# Tuning a nanobody against a yeast oligoribonuclease

The target is an oligoribonuclease from the budding yeasts (Saccharomycetales), an enzyme that breaks down very short RNAs. The binder is a 126-residue nanobody. All structures and binding effects here are computed, so treat them as informed guesses rather than measurements.

Target sequence, possibly one domain of the protein: MEPPLVWIDCEMTGLDQKNDVIIEICCLITNGSLKVLDKTGYESVVHCSKSKLDAMSPWCVKHHGASGLTKRCLESPKTMKQVETELLEYLKRHVRPKKGIVAGNCIHQDKIFLAKDMPRVHAYLHFRIIDVSSIKEVMKRHNPKMVKRMPYKQNKHTARSDIEESIGELKWYYKNYLRR

Starting nanobody: QVQLVESGGGLVQAGGSLRLSCAASGRTVRDLSIGWFRQAQGKEREFVATIVWGGGETYYTNSVKGRFTISRDDATNTVYLQMNSLKPEDTAIYYCAAAEEVKPSWLDYPRVYEYWGQGTQVTVSS

A model of the two together, with the target as the first chain:
């Protein structure tokens, strides 16, 4: 039986691995046929100080402000360690140690931040990834005409919706590109 | 394949204006996020402004907000950067760059842009 896929999307204060931190995380789990195994998933925000949130790039300040993420981070009572513990317990209920393969778009970036900010979660997961964006890069080179047939994404600006769109993208590849 | 060609740079006195153009080919500019970056002598390339694919939401770095305006013309497949009230510190090579379906929170990082123009020099004299 194939290992489950652990779909993760993180929102960060920025992309500086040294100085930026995770502020929101969402996790959904699918089987290999991309059926969501628990529709609730796990989702939380991490407390972040006003000074750190104000120091983000102008794009991040505007974007996280408009989505409401900034307010939720200021108001969250949860530390990084508490969110890590909750996500780890969620994973333990659904996947065996080292068997959940992390999936998403550009997921290597999320995994770098997991390794730094949530090392127990990172250590619990399988070392391999499924990066949906890598399949698109292959398709752009192997069958570029098919790129034009891809549906547009809605770009709803939430971690959960980003995961749902990534699952949908891989389903599209299963149906249209990877089928023989 | 996307190609980007910048134009409109030059020499201007402080307080003056320039309009930069970024003509795109190979893809419709509406389907891309298009950003302007600049690099002054001896400094790292820095984000200036971006217009997001689809709906065209715009973002600016703080030092240019209120002075610069990014816009998109679908009919000519061109993105513009209108630069007003120019200051000597705006002197730099200005680059147009394009990204495909990148998470919006990443659009001020140069490394996420797949396509780049050759750059156009803007020099603001005192």
């Amino acid at each position: 039986m194939e290992p489950p896929l652990v779909w993760i999307d993180c929102e960060m204060t920025g992309l500086d691995q040294k100085n930026d931190v995770i502020i929101e995380i969402c996790c959904l789990i699918t089987n290999g046929s991309l059926k969501v195994l628990d529709k609730t998933g796990y989702e939380s925000v991490v407390h972040c100080s006003k000074s750190k949130l104000d120091a983000m790039s102008p794009w991040c300040v505007k974007h996280h402000g408009a989505s409401g993420l900034t307010k939720r981070c200021l108001e969250s009572p949860k530390t990084m360690k508490q969110v890590e513990t909750e996500l780890l317990e969620y994973l333990k209920r659904h996947v065996r140690p080292k068997k959940g393969i992390v999936a998403g778009n550009c997921i290597h970036q999320d995994k770098i931040f997991l390794a730094k900010d949530m090392p127990r979660v990172h250590a619990y997961l399988h070392f391999r990834i499924i990066d949906v964006s890598s399949i698109k890069e292959v398709m752009k080179r192997h069958n570029p005409k098919m790129v034009k047939r891809m549906p547009y994404k809605q770009n709803k600006h939430t971690a959960r919706s980003d995961i749902e769109e990534s699952i949908g993208e891989l389903k599209w590849y299963y149906k249209n590109y990877l089928r023989r | 394949q996307v190609q980007l060609v910048e134009s409109g740079g030059g020499l201007v006195q402080a307080g003056g204006s320039l309009r930069l153009s970024c003509a795109a080919s190979g893809r419709t500019v509406r389907d891309l996020s298009i950003g302007w970056f600049r690099q002054a002598q001896g400094k790292e390339r820095e984000f200036v402004a971006t217009i997001v694919w689809g709906g065209g939401e715009t973002y600016y770095t703080n030092s240019v907000k209120g002075r610069f305006t990014i816009s998109r013309d679908d009919a000519t497949n061109t993105v513009y950067l209108q630069m007003n009230s120019l200051k000597p510190e705006d002197t730099a090579i200005y680059y147009c760059a394009a990204a495909e379906e990148v998470k919006p929170s990443w659009l001020d990082y140069p490394r996420v842009y797949e396509y780049w123009g050759q750059g156009t020099q803007v020099t603001v004299s005192s």

The site combines strand residues Asp9 to Met12, a loop around Leu15, a helical stretch from Pro58 to His64, helical residues Lys136 and Lys140, and a loop from Tyr152 to His157. The nanobody meets it mainly through CDR3, the third of its binding loops. Numbering is sequential along each chain and follows no antibody scheme. Every swap is made in the binder, on the running best.

## Round 1: Lys103Tyr

Under Lys103Tyr, predicted affinity for the target drops sharply. In CDR3, Lys103 forms salt bridges with the target's Asp9 and Glu11 and a hydrogen bond to the backbone of Cys10. With tyrosine there, no reliable bound arrangement emerges. This acidic patch probably needs a positive charge, which a bulky neutral ring cannot supply. The starting design stays.

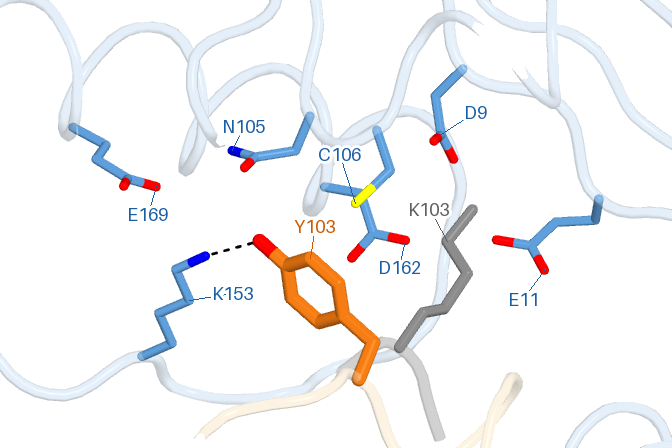
Lys103Tyr near target residues including Asp9, Glu11 and Asp162, with the old side chain gray, the new one orange and the target's residues blue. Throughout, dashed lines are the polar contacts of just the one model drawn; only those that persist from model to model count as bonds in the text.

## Round 2: Thr50Ser and Ser105Asp

All told, the Thr50Ser and Ser105Asp variant is predicted to bind far more weakly, and is dropped. Beforehand, Thr50 in CDR2 grazes the target's Trp59 and Ser105 in CDR3 rests against it. Afterwards, the binder cannot be placed with confidence. An aspartate near the target's Glu11 may be repelled, though the two swaps cannot be separated.

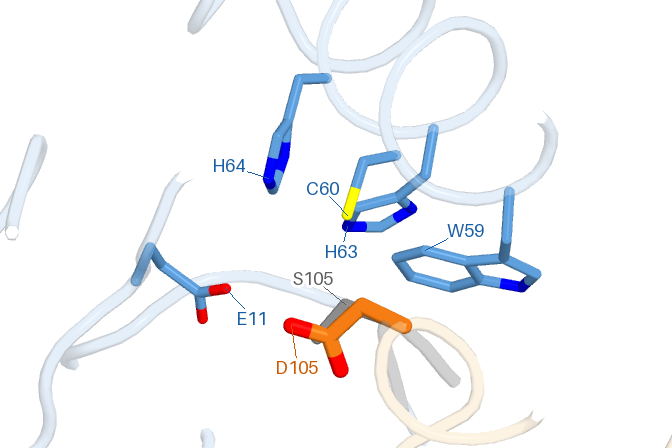
Ser105Asp beside the target's Glu11, Trp59, Cys60, His63 and His64.

## Round 3: Pro104Ile

With Pro104Ile in place, the binder is expected to bind about the same. Pro104 lies against the target's Trp59 and His157. Isoleucine keeps both, reaches His63 and Asn155, and adds a backbone hydrogen bond to Trp59, but the binder's Ser105 loses touch with that tryptophan. The gains and the loss may cancel. Proline stays.

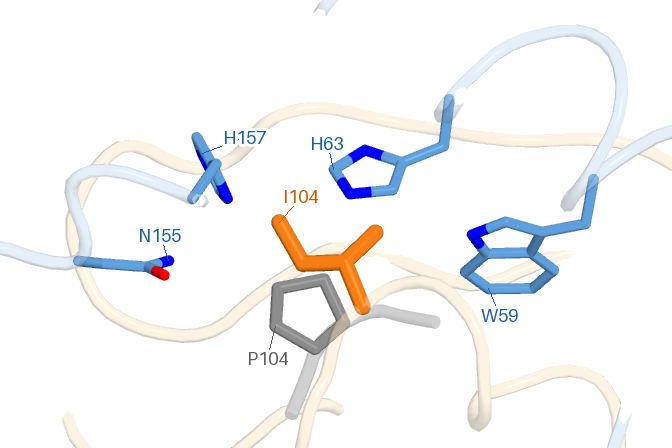
Pro104Ile among the target's Trp59, His63, Asn155 and His157.

## Round 4: Trp53Phe and Lys103Thr

Following Trp53Phe and Lys103Thr, modelled binding is much weaker, so neither is kept. Trp53 in CDR2 normally leans on the target's Lys153 and Asn155, while Lys103 pairs with the acidic patch. The variant has no dependable docked position. Given round 1, losing the lysine's charge could be explanation enough, which leaves the smaller ring at 53 unjudged.

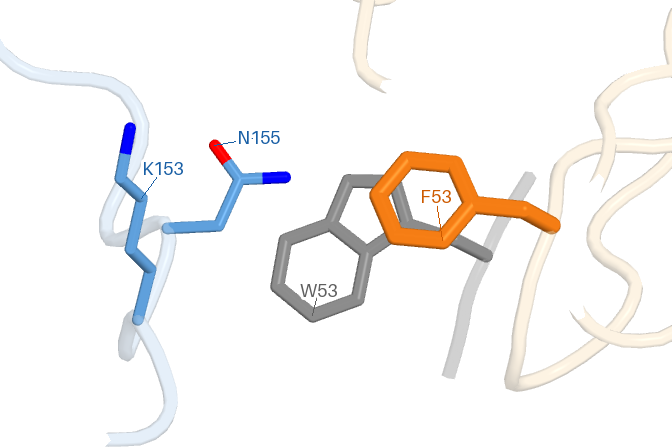
Trp53Phe next to the target's Lys153 and Asn155.

## Round 5: Leu107Phe and Tyr109Arg

For the Leu107Phe and Tyr109Arg variant, predicted binding falls far below the running best, which stands. In CDR3, Leu107 touches the target's Trp59, while Tyr109 covers Gly14 and Leu15 and hydrogen bonds to the Leu15 backbone. After the swaps, the complex is too uncertain to read. Phenylalanine may crowd the tryptophan, or arginine may be a poor substitute for a ring over leucine.

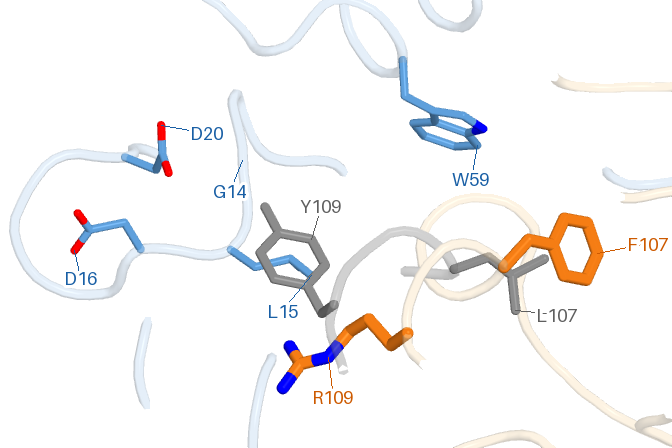
Tyr109Arg and Leu107Phe with the target's Gly14, Leu15, Asp16, Asp20 and Trp59.

## Round 6: Pro104Asn

Under Pro104Asn, computed affinity holds about steady. Asparagine retains proline's contacts with the target's Trp59 and His157, adds His63, and hydrogen bonds to His157. Both a greasy and a polar replacement have now made extra contacts without a clear benefit, suggesting some tolerance here. Proline again stays.

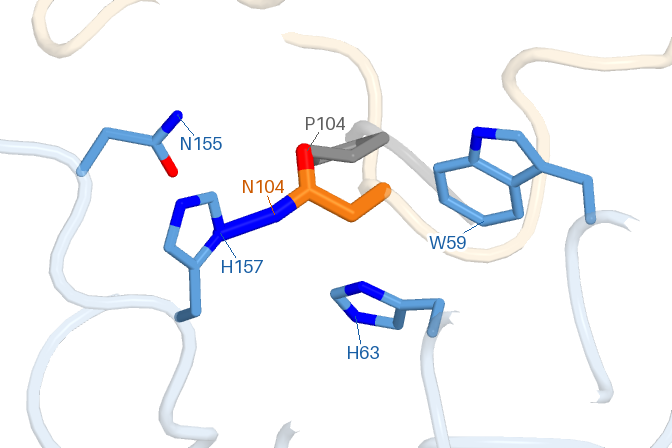
Pro104Asn among the target's Trp59, His63, Asn155 and His157.

## Round 7: Tyr59Asp and Ser105Tyr

Overall, the Tyr59Asp and Ser105Tyr variant is predicted to bind much like the running best. Where Ser105 meets only the target's Trp59, tyrosine also reaches Cys60, His63 and His64 and hydrogen bonds to Glu11. The binder's Lys103 gains a salt bridge to Asp162, and its Glu57 gains one to Lys62.

In CDR2, however, replacing the binder's Tyr59 with aspartate gives up contact with the target's Lys62, keeping only Trp59. One swap may be offsetting the other. The pair is not carried forward.

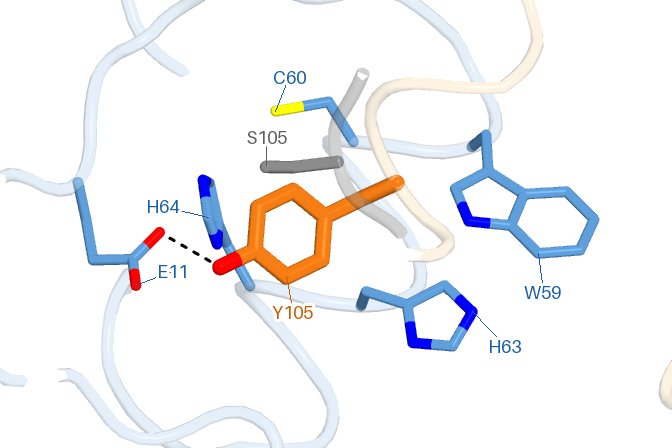
Ser105Tyr with the target's Glu11, Trp59, Cys60, His63 and His64.

## Round 8: Asp31Ile and Ser105Tyr

With Asp31Ile and Ser105Tyr in place, predicted binding improves, making this the running best. Tyr105 repeats its round 7 contacts, with its ring against the target's helix and a hydrogen bond to Glu11. In CDR1, Asp31 had touched the target's Tyr152, whereas Ile31 finds no consistent partner. The binder shifts, bringing its Arg30 against Met150 and Tyr152 while its Trp53 leaves Asn155.

Tyrosine filling space that serine left empty is an appealing explanation, but neither swap is tested alone.

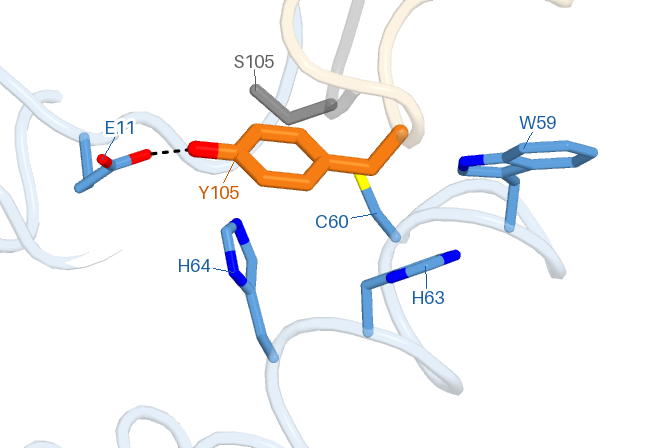
Ser105Tyr beside the target's Glu11, Trp59, Cys60, His63 and His64.

## Round 9: Glu101Pro

Following Glu101Pro, the binder is predicted to bind more strongly, and the swap is kept. Glu101 in CDR3 had a salt bridge with the target's Lys136, which proline only brushes. The binder's Arg30 lets go of Met150 and Tyr152, while its Arg27 settles against Val147, close to the like charges of Lys136 and Lys140.

These contacts do not explain the gain. Proline restricts the backbone, so it may help hold CDR3 in a suitable shape.

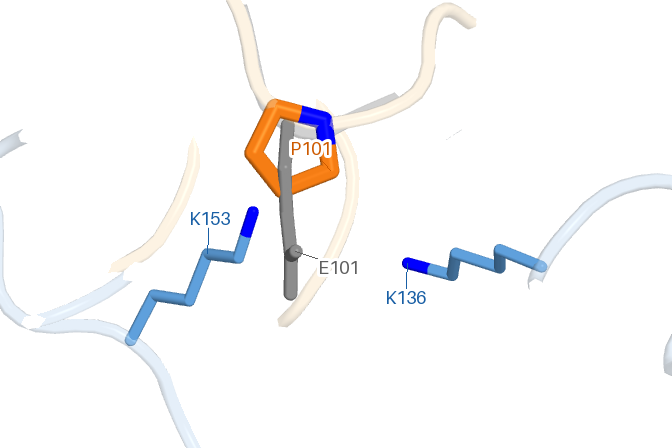
Glu101Pro near the target's Lys136 and Lys153.

## Round 10: Thr50Pro and Asp108Glu

The Thr50Pro and Asp108Glu variant comes out ahead of the running best in predicted binding, and replaces it. Position 50 sits against the target's Trp59 before and after. Asp108 touches the same tryptophan but by now lacks its original hydrogen bond to the target's Ser57. Glutamate, one carbon longer, makes both contacts. The binder's Trp106 also regains the target's Cys106, while its Arg111 comes away from Leu15.

Extra reach at 108 may help, though the proline could contribute as well.

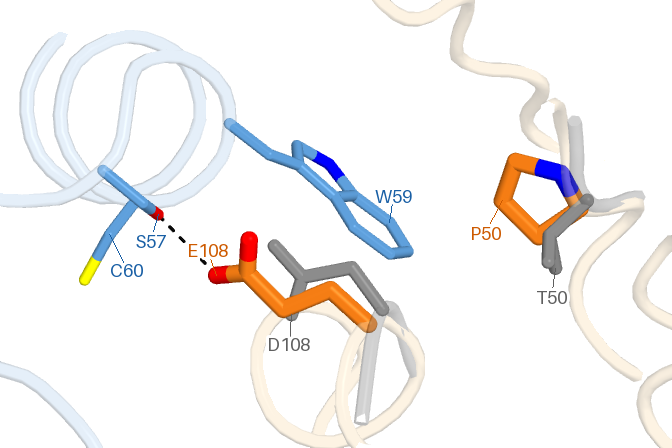
Asp108Glu and Thr50Pro around the target's Ser57, Trp59 and Cys60.

## Round 11: Gly26Ala and Glu108Arg

Under Gly26Ala and Glu108Arg, modelled affinity goes down, and both are discarded. Gly26 in CDR1 skims the target's Lys148, while alanine has no lasting contact. Arg108 still lies against Ser57 and Trp59 but loses glutamate's hydrogen bond to the serine. The binder's Ile31 also loses a contact it had acquired with Tyr152. Length alone seems insufficient at 108, although the CDR1 swap may share the blame.

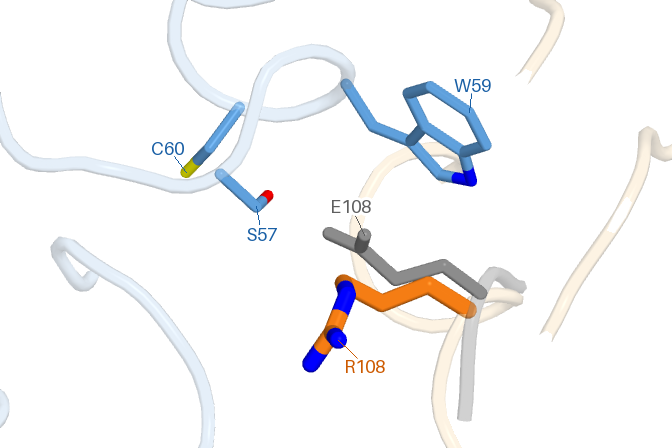
Glu108Arg beside the target's Ser57, Trp59 and Cys60.

## Round 12: Tyr105Gly and Tyr109Gln

Taken together, Tyr105Gly and Tyr109Gln greatly weaken predicted binding and are not kept. Tyr105 had hydrogen bonded to the target's Glu11 and Met12 backbone while nestling against Cys60, His63 and His64. Glycine only grazes Leu15 and Trp59. Gln109 loses tyrosine's backbone hydrogen bond to Leu15 and scarcely reaches that residue. The binder's Phe47 and Pro50 also leave Trp59.

New hydrogen bonds from CDR2 apparently cannot make up for removing both rings.

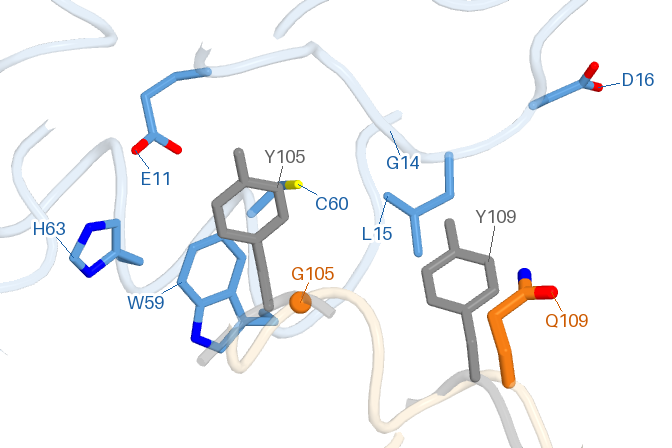
Tyr105Gly and Tyr109Gln with target residues including Glu11, Leu15, Trp59, Cys60 and His63.

## Round 13: Tyr115Phe

With Tyr115Phe in place, expected binding is about unchanged. Removing the hydroxyl from this CDR3 residue costs a hydrogen bond to the target's Lys140, and the binder's Tyr59 slips off Lys62. The bond may matter little because the binder's Glu100 and Glu114 already pair with Lys140. Tyrosine stays.

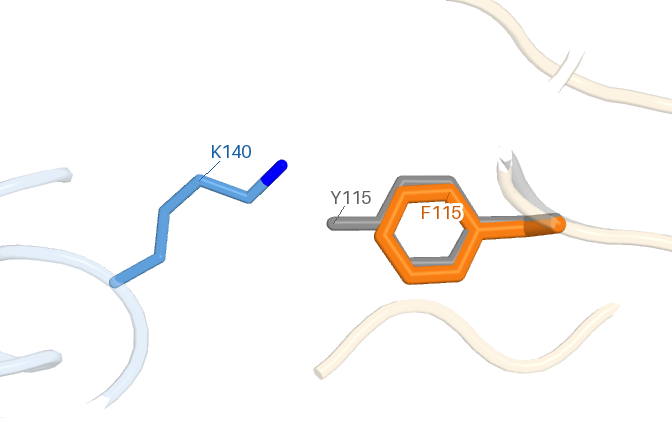
Tyr115Phe next to the target's Lys140.

## Round 14: Arg27Ile and Pro104Leu

Following Arg27Ile and Pro104Leu, the binder is predicted to bind more weakly, and the running best stands. Ile27 removes a positive charge near the target's Lys136 and Lys140, but also loses Val147. Leu104 keeps His63 and trades Trp59 for His157. The binder's Leu107 and the hydrogen bond from its Tyr59 both disengage from the target's Trp59.

A looser hold on that tryptophan is a plausible cause. Since position 104 accepted other residues earlier, leucine cannot simply be assumed responsible.

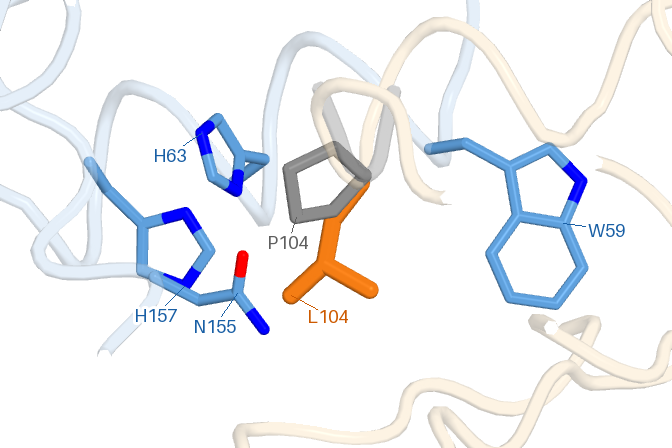
Pro104Leu among the target's Trp59, His63, Asn155 and His157.

## Round 15: Tyr105Ser and Trp106Tyr

The Tyr105Ser and Trp106Tyr variant is computed to bind far more weakly than the running best, and is set aside. Tyr106 preserves tryptophan's contacts with the target's Leu15, Cys106 and Gln109. Ser105, however, touches only Trp59, giving up the hydrogen bonds to Glu11 and Met12 and the fit against Cys60, His63 and His64. The binder's Tyr59 also loses its hydrogen bond to Trp59.

The contacts point toward position 105, though a smaller ring at 106 may cost something too.

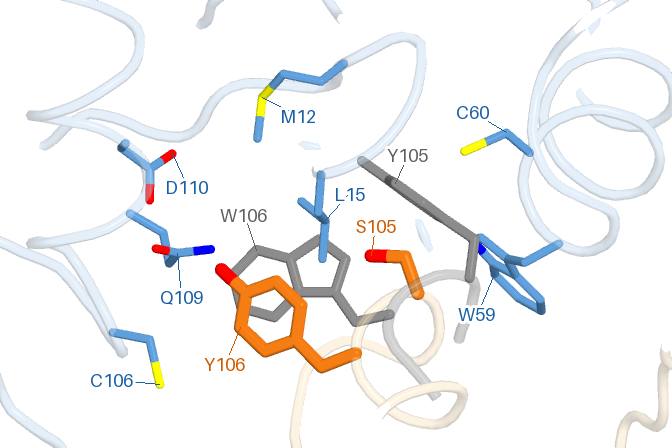
Tyr105Ser and Trp106Tyr with target residues including Met12, Leu15, Trp59, Cys60, Cys106 and Gln109.

## What this target wants

The best design comes from round 10 and carries Asp31Ile, Thr50Pro, Glu101Pro, Ser105Tyr and Asp108Glu. Its interface is modelled with confidence, and its predicted binding is far better than at the start.

Final sequence: QVQLVESGGGLVQAGGSLRLSCAASGRTVRILSIGWFRQAQGKEREFVAPIVWGGGETYYTNSVKGRFTISRDDATNTVYLQMNSLKPEDTAIYYCAAAEPVKPYWLEYPRVYEYWGQGTQVTVSS

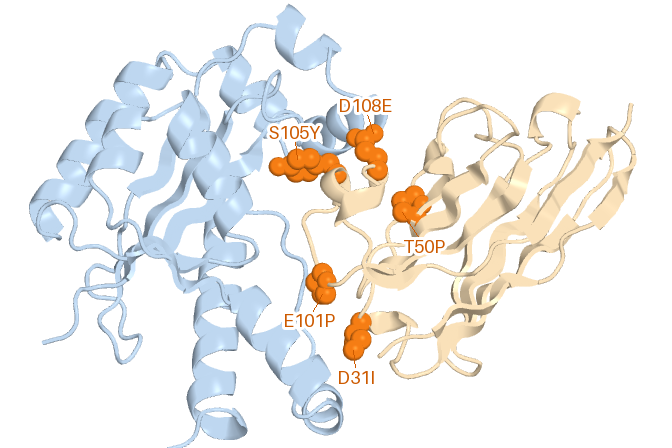
The whole final complex, with the target pale blue, the binder pale orange and side chains that differ from the start shown as orange spheres.

The predictions favor a lysine at binder position 103, facing the target's Asp9, Glu11 and Asp162. They favor tyrosine at 105, whose ring fits against Cys60, His63 and His64 while it hydrogen bonds to Glu11. The best design keeps the aromatic Trp106 and Tyr109 over the target's Leu15, and surrounds the target's Trp59 with largely hydrophobic residues at 47, 50, 52, 59, 104 and 107.

Around that core, the predictions favor proline at 101 and, less certainly, glutamate at 108 to reach the target's Ser57. The binder's Glu100 and Glu114 complement the basic patch at Lys136 and Lys140. Position 104 tolerates isoleucine or asparagine in the starting design, and 115 can spare its hydroxyl.

Above all, the predictions argue against removing the charge at 103. On the evidence of paired swaps, they also discourage small or acidic residues at 105, replacing the ring at 109, arginine at 108, and loosening the hold on the target's Trp59.